# Antibody replacements against a TonB C-terminal domain-containing protein

Target, a TonB C-terminal domain-containing protein from a Gemmatimonadales bacterium: MGPGSGRGAGEGGAIRPPELRDLAFPFDNPPKELRGASLDVTFWVRMDGRVERYRVQPQITDRGYARKFDEVIRAFRFTPARAPDGSRIAGTTTVTFTLPGKRSS

Starting antibody Fv, with heavy (HC) and light (LC) chains each numbered sequentially: VH: QVQLVQSGAEVKKPGSSVKVSCKAFGGTFSRLFISWVRQAPGQGLEWMGRIIMRYGDTNYAQKFQGRVTLIADKSTNTAYMELSSLRSEDTAVYYCAGIEQSDGMAKGPIWGQGTMVTVSS VL: DIQMTQSPSSLSASVGDRVTITCRASQGIAKQLAWYQQKPEKAPKSLIYAISYLQSGVPSRFSGSGSGTDFTLTISSLQPEDFATYYCQQSDGEPPTFGGGTKVEIK

All structures and effects on binding here are a computational model's plausible guesses, not measurements.

## Design 1

What comes of glutamate in place of HC Phe33 and aspartate in place of LC Ser91?

Prediction: This is a poorer predicted binder than the starting design, which remains the current lead. HC Phe33 rests against target Arg21 and Thr79, while LC Ser91 hydrogen-bonds to target Arg21 and Asp22. The variant cannot be placed reliably, so repulsion between the new aspartate and Asp22 is only a possibility.

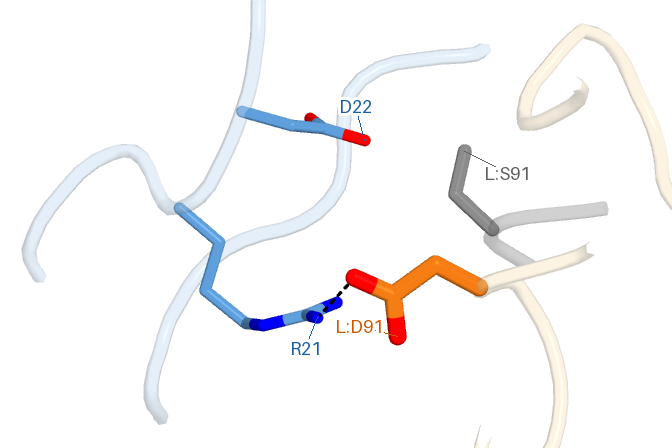
Aspartate in place of LC Ser91, with the old side chain gray, the new one orange, and target Arg21 and Asp22 blue. Throughout, dashed lines are the polar contacts of just the one model drawn; only those that persist from model to model count as bonds in the text.

## Design 2

What about phenylalanine in place of HC Tyr55, asparagine in place of HC Asp57 and proline in place of LC Gly93?

Prediction: The result is a poorer predicted binder, and its position is uncertain. In the current lead, HC Tyr55 lies against target Arg16 and Glu19, and HC Asp57 forms a salt bridge with Arg16. Neutral asparagine cannot preserve that bridge, which may contribute.

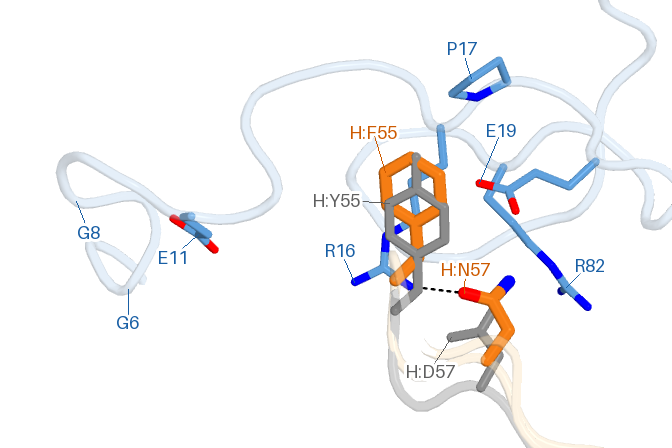
Phenylalanine in place of HC Tyr55 and asparagine in place of HC Asp57, with target Arg16 and Glu19.

## Design 3

How does the antibody fare with asparagine in place of both HC Asp57 and LC Asp92, and serine in place of HC Asp103?

Prediction: It becomes a poorer predicted binder. The replacements remove the charges pairing HC Asp57 with target Arg16, and LC Asp92 with target Arg50 and Arg77. Without a dependable model of the new complex, that explanation stays tentative.

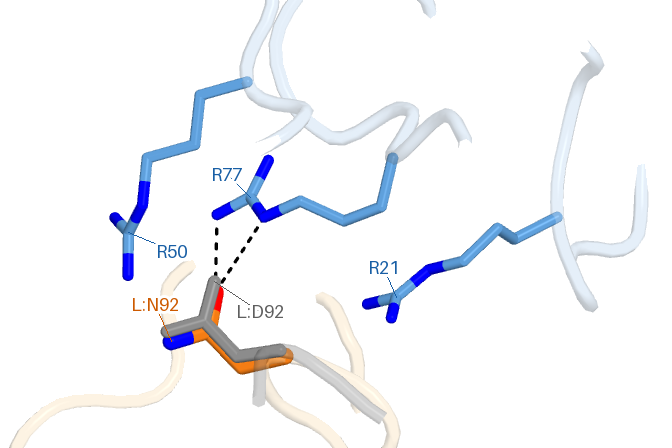
Asparagine in place of LC Asp92, with target Arg21, Arg50 and Arg77.

## Design 4

What follows from serine in place of both HC Thr58 and LC Asp92, and phenylalanine in place of LC Tyr53?

Prediction: This is a comparable predicted binder, so the current lead stays. LC Ser92 trades salt bridges for hydrogen bonds to target Arg77 and keeps the backbone bond to target Arg21. The LC 53 ring moves from target Lys68 to Pro26, while HC 58 makes no lasting contact. New LC packing against target Val72 and Ala75 may help offset the lost charge.

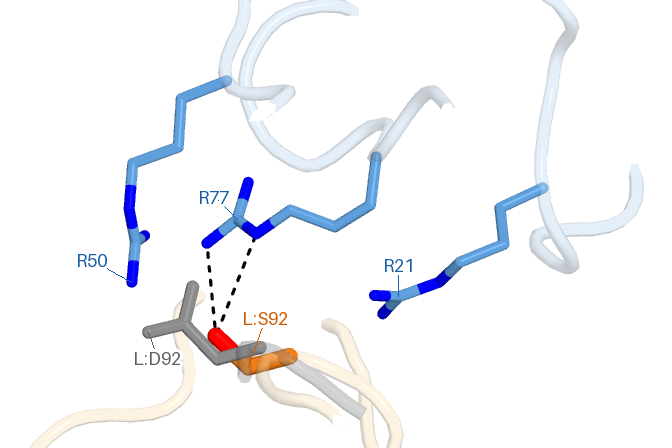
Serine in place of LC Asp92, with target Arg21, Arg50 and Arg77.

## Design 5

What does lysine do in place of both HC Met105 and LC Gln32?

Prediction: The pair gives a better predicted binder, which becomes the current lead. The antibody shifts, and LC Lys32 adds a salt bridge to target Asp22 while retaining the hydrogen bond to target Ala75's backbone. That gain plausibly outweighs the nearby positive charge of target Arg77 and HC 105's lost contact with target Phe27, though neither replacement is tested alone.

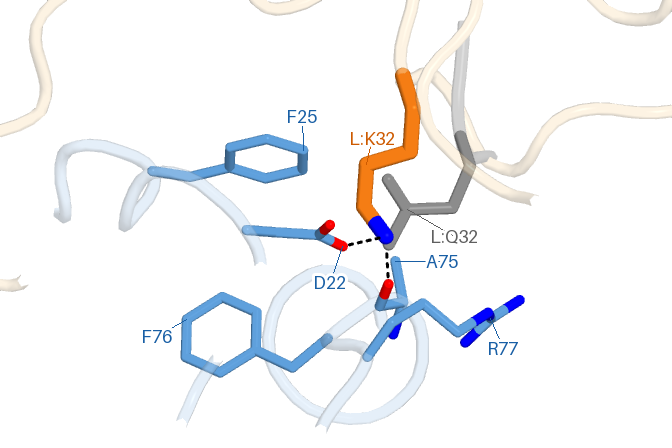
Lysine in place of LC Gln32, with target Asp22, Ala75 and Arg77.

## Design 6

What happens with isoleucine in place of HC Arg54, phenylalanine in place of LC Lys32 and asparagine in place of LC Gly93?

Prediction: A far poorer predicted binder results, with no trustworthy placement. HC Arg54 and LC Gly93 only graze the target in the current lead. Suspicion therefore falls on phenylalanine, whose ring cannot supply lysine's salt bridge or hydrogen bond.

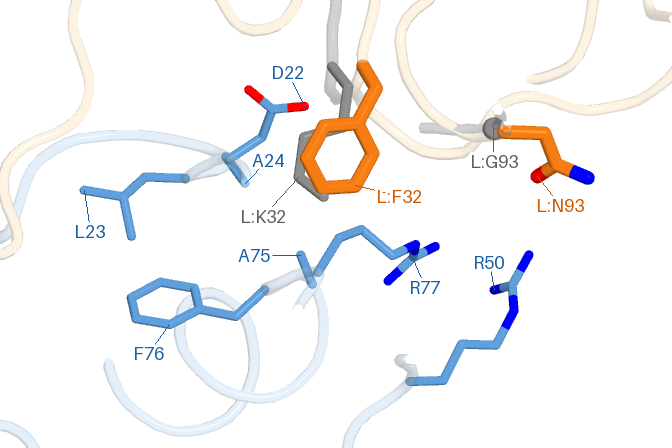
Phenylalanine in place of LC Lys32 and asparagine in place of LC Gly93, with target Asp22, Ala75 and Arg77.

## Design 7

How about phenylalanine in place of HC Ile99 and threonine in place of LC Ser91?

Prediction: This better predicted binder takes over as the current lead. HC Phe99 reaches target Asp22 as well as Leu23, which isoleucine already touches. LC Thr91 loses the backbone bond to target Arg21, but the antibody shifts and LC Glu94 forms a salt bridge with that arginine. The broader packing and the new bridge may both help.

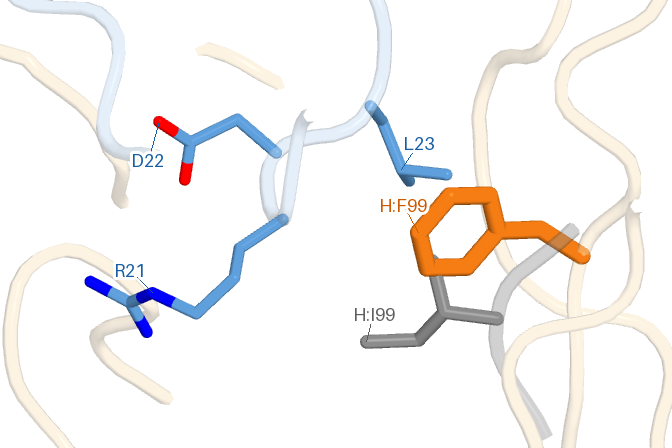
Phenylalanine in place of HC Ile99, with target Arg21, Asp22 and Leu23.

## Design 8

What comes of tryptophan in place of HC Phe33, leucine in place of HC Ile52 and proline in place of HC Tyr55?

Prediction: Together they make a poorer predicted binder than the current lead. Tryptophan adds contacts, including a hydrogen bond to target Leu20's backbone, and leucine still meets target Glu19. Proline, however, gives up tyrosine's packing across target Arg16, Pro17 and Glu19, perhaps the greater effect.

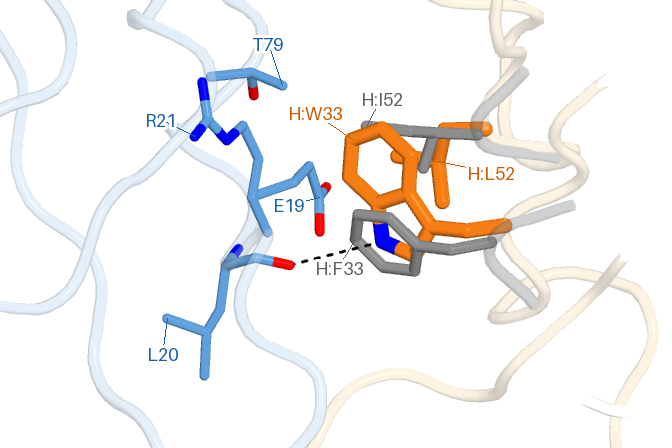
Tryptophan in place of HC Phe33 and leucine in place of HC Ile52, with target Glu19, Leu20, Arg21 and Thr79.

## Design 9

What is the effect of proline in place of HC Ala106 and phenylalanine in place of LC Lys32?

Prediction: The design is a far poorer predicted binder, and its arrangement is unresolved. As in design 6, lysine's polar links to target Asp22 and Ala75 are unavailable, suggesting a shared cause. Proline might also distort its HC loop.

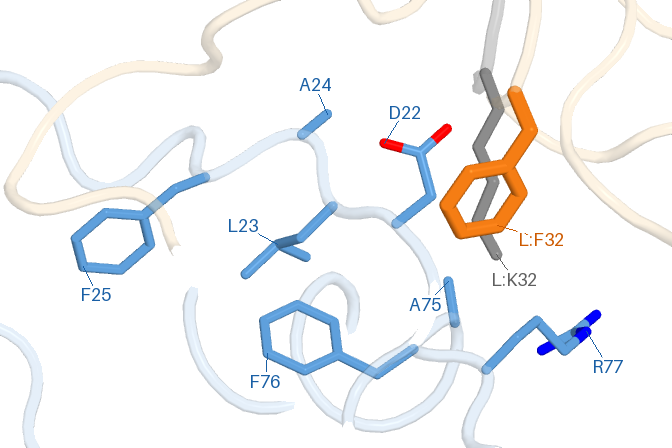
Phenylalanine in place of LC Lys32, with target Asp22, Phe25 and Ala75.

## Design 10

What about glycine in place of HC Asp57 and tyrosine in place of LC Asp92?

Prediction: These yield a far poorer predicted binder. In the current lead, HC Asp57 pairs with target Arg16 and Arg82, and LC Asp92 with target Arg77. Losing both acids is a likely cause, echoing design 3, although no reliable structure confirms it.

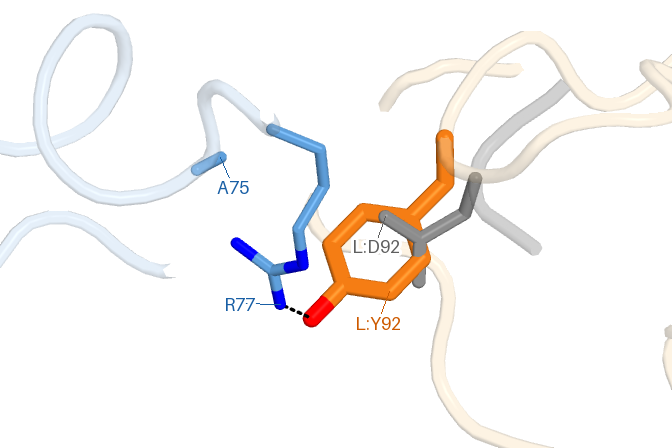
Tyrosine in place of LC Asp92, with target Ala75 and Arg77.

## Design 11

What follows from valine in place of HC Phe33, methionine in place of HC Lys105 and lysine in place of HC Pro109?

Prediction: A better predicted binder emerges and becomes the current lead. Direct contacts do not explain it: valine only brushes target Leu20 and Arg21, and the other two make no lasting contact. The smaller valine may let its neighbors settle, since HC Ile52 and Phe99 now meet target Arg21, and HC Asp57 meets target Thr79. LC Glu94's salt bridge is lost.

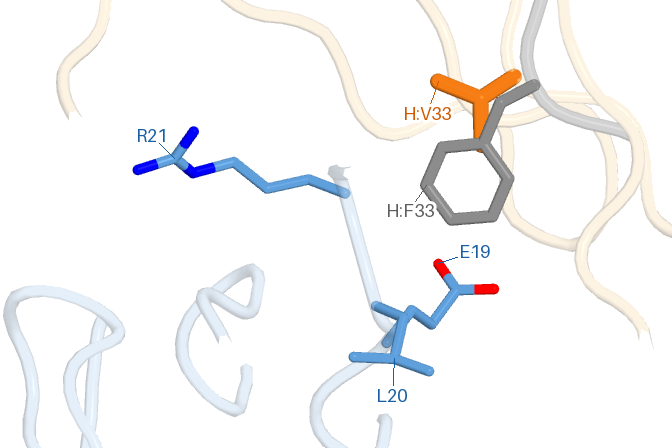
Valine in place of HC Phe33, with target Glu19, Leu20 and Arg21.

## Design 12

How does the antibody fare with phenylalanine in place of HC Asn59 and glycine in place of HC Gln101?

Prediction: It is a far poorer predicted binder. Phenylalanine gains packing against target Arg88, but glycine cannot make glutamine's hydrogen bond to target Leu20's backbone. HC Tyr55 also loses its backbone bond to target Arg16, and HC Arg50 approaches the like-charged target Arg21. Any of these may contribute.

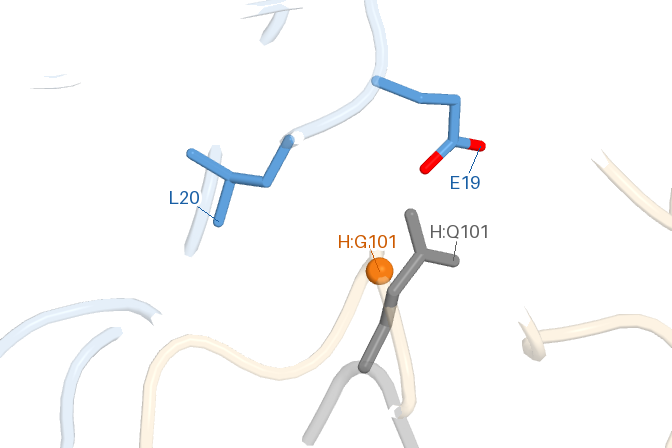
Glycine in place of HC Gln101, with target Glu19 and Leu20.

## Design 13

What happens with threonine in place of HC Arg54, tyrosine in place of HC Phe99 and glutamate in place of LC Tyr53?

Prediction: The combination is a poorer predicted binder, with several possible causes. Threonine reduces a salt bridge with target Glu19 to a hydrogen bond, and HC Tyr99 loses the packing against target Arg21. Glutamate puts negative charge beside target Asp28, where the current lead has a hydrogen bond.

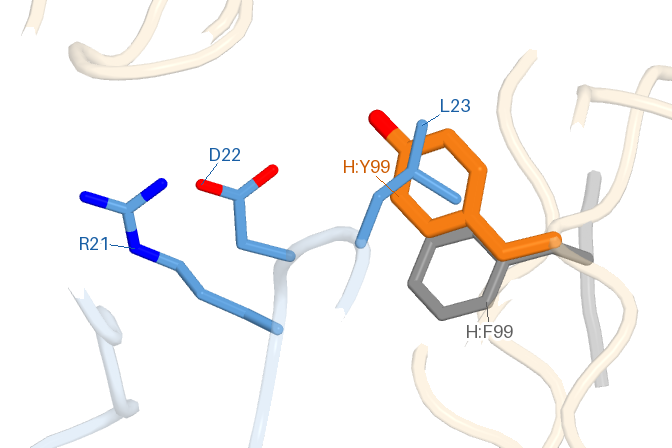
Tyrosine in place of HC Phe99, with target Arg21, Asp22 and Leu23.

## Design 14

How about leucine in place of HC Phe99, histidine in place of HC Asp103 and tyrosine in place of HC Gly104?

Prediction: Against the current lead, this is a poorer predicted binder. Leucine still meets target Asp22 and Leu23 but misses Arg21, and LC Lys32 loses contact with target Phe25. New packing, including HC Tyr104 against target Thr98, apparently does not compensate.

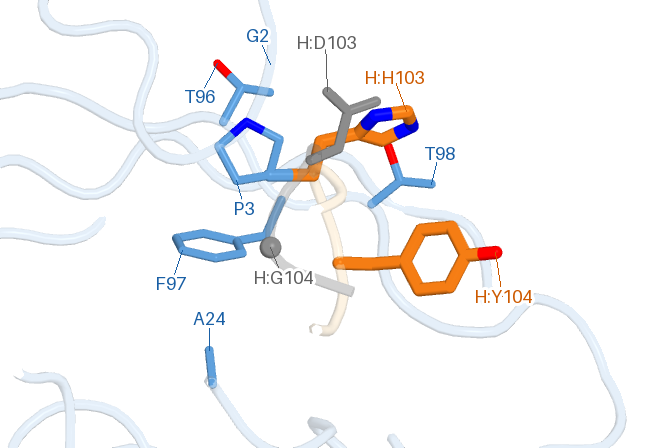
Tyrosine in place of HC Gly104 and histidine in place of HC Asp103, with target Thr96, Phe97 and Thr98.

## Design 15

What comes of serine in place of HC Asp103 and tyrosine in place of LC Lys32?

Prediction: The outcome is a poorer predicted binder. Serine loses only glancing contacts. Tyrosine keeps the bond to target Ala75's backbone but forfeits the salt bridge to target Asp22. HC Lys109 picks up a bridge to Asp22, which suggests that the placement of the charge matters.

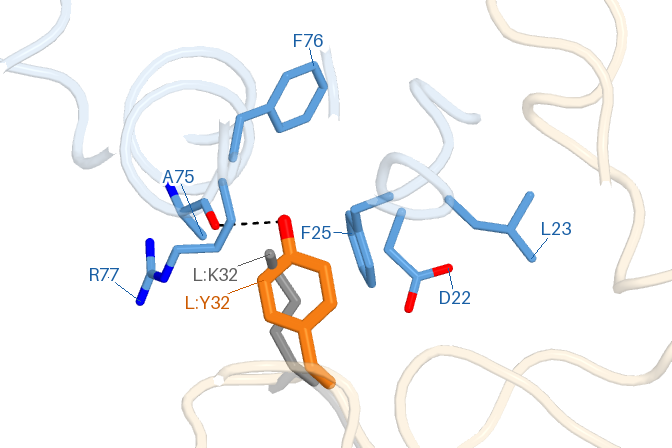
Tyrosine in place of LC Lys32, with target Asp22, Ala75 and Arg77.

## Which design comes out ahead?

Design 11 does, and it is a far better predicted binder than the start, with a confidently modelled interface. It carries HC Val33, Phe99 and Lys109, and LC Lys32 and Thr91. HC 105 is back to its original methionine.

Final sequence: VH: QVQLVQSGAEVKKPGSSVKVSCKAFGGTFSRLVISWVRQAPGQGLEWMGRIIMRYGDTNYAQKFQGRVTLIADKSTNTAYMELSSLRSEDTAVYYCAGFEQSDGMAKGKIWGQGTMVTVSS VL: DIQMTQSPSSLSASVGDRVTITCRASQGIAKKLAWYQQKPEKAPKSLIYAISYLQSGVPSRFSGSGSGTDFTLTISSLQPEDFATYYCQQTDGEPPTFGGGTKVEIK

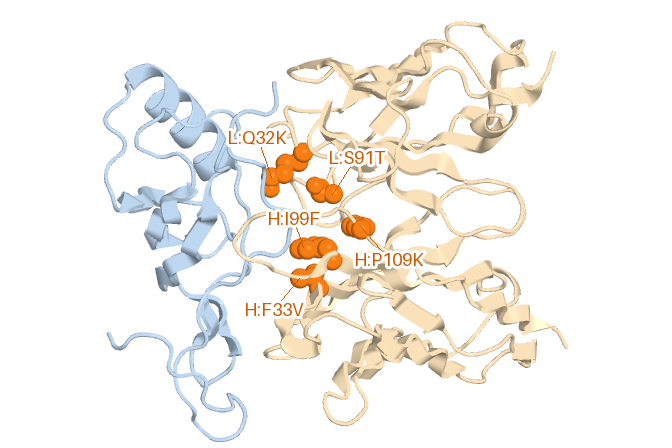
The final complex, with the target pale blue, the binder pale orange and side chains that differ from the start as orange spheres.

## What does this target want from a binder?

The predictions favor a close fit along target Glu19 to Pro26, supported by complementary charges. Because the replacements come in groups, preferences at single positions are inferences.

At the center, they favor lysine at LC 32 for target Asp22 and Ala75, and phenylalanine at HC 99 across target Arg21 to Leu23. Glutamine at HC 101 bonds to target Leu20's backbone, and a small hydroxyl side chain at LC 91 suits target Asp22. Valine suffices at HC 33.

Farther out, they favor tyrosines at HC 55 and LC 53 for packing, arginine at HC 54 for target Glu19, and acids at HC 57 and LC 92 facing target arginines. Serine appears tolerable at LC 92.

The predictions argue against aromatic rings at LC 32, removing both acids together, placing acids beside target Asp22 or Asp28, and trading hydrogen bonds to the target's backbone for extra packing elsewhere.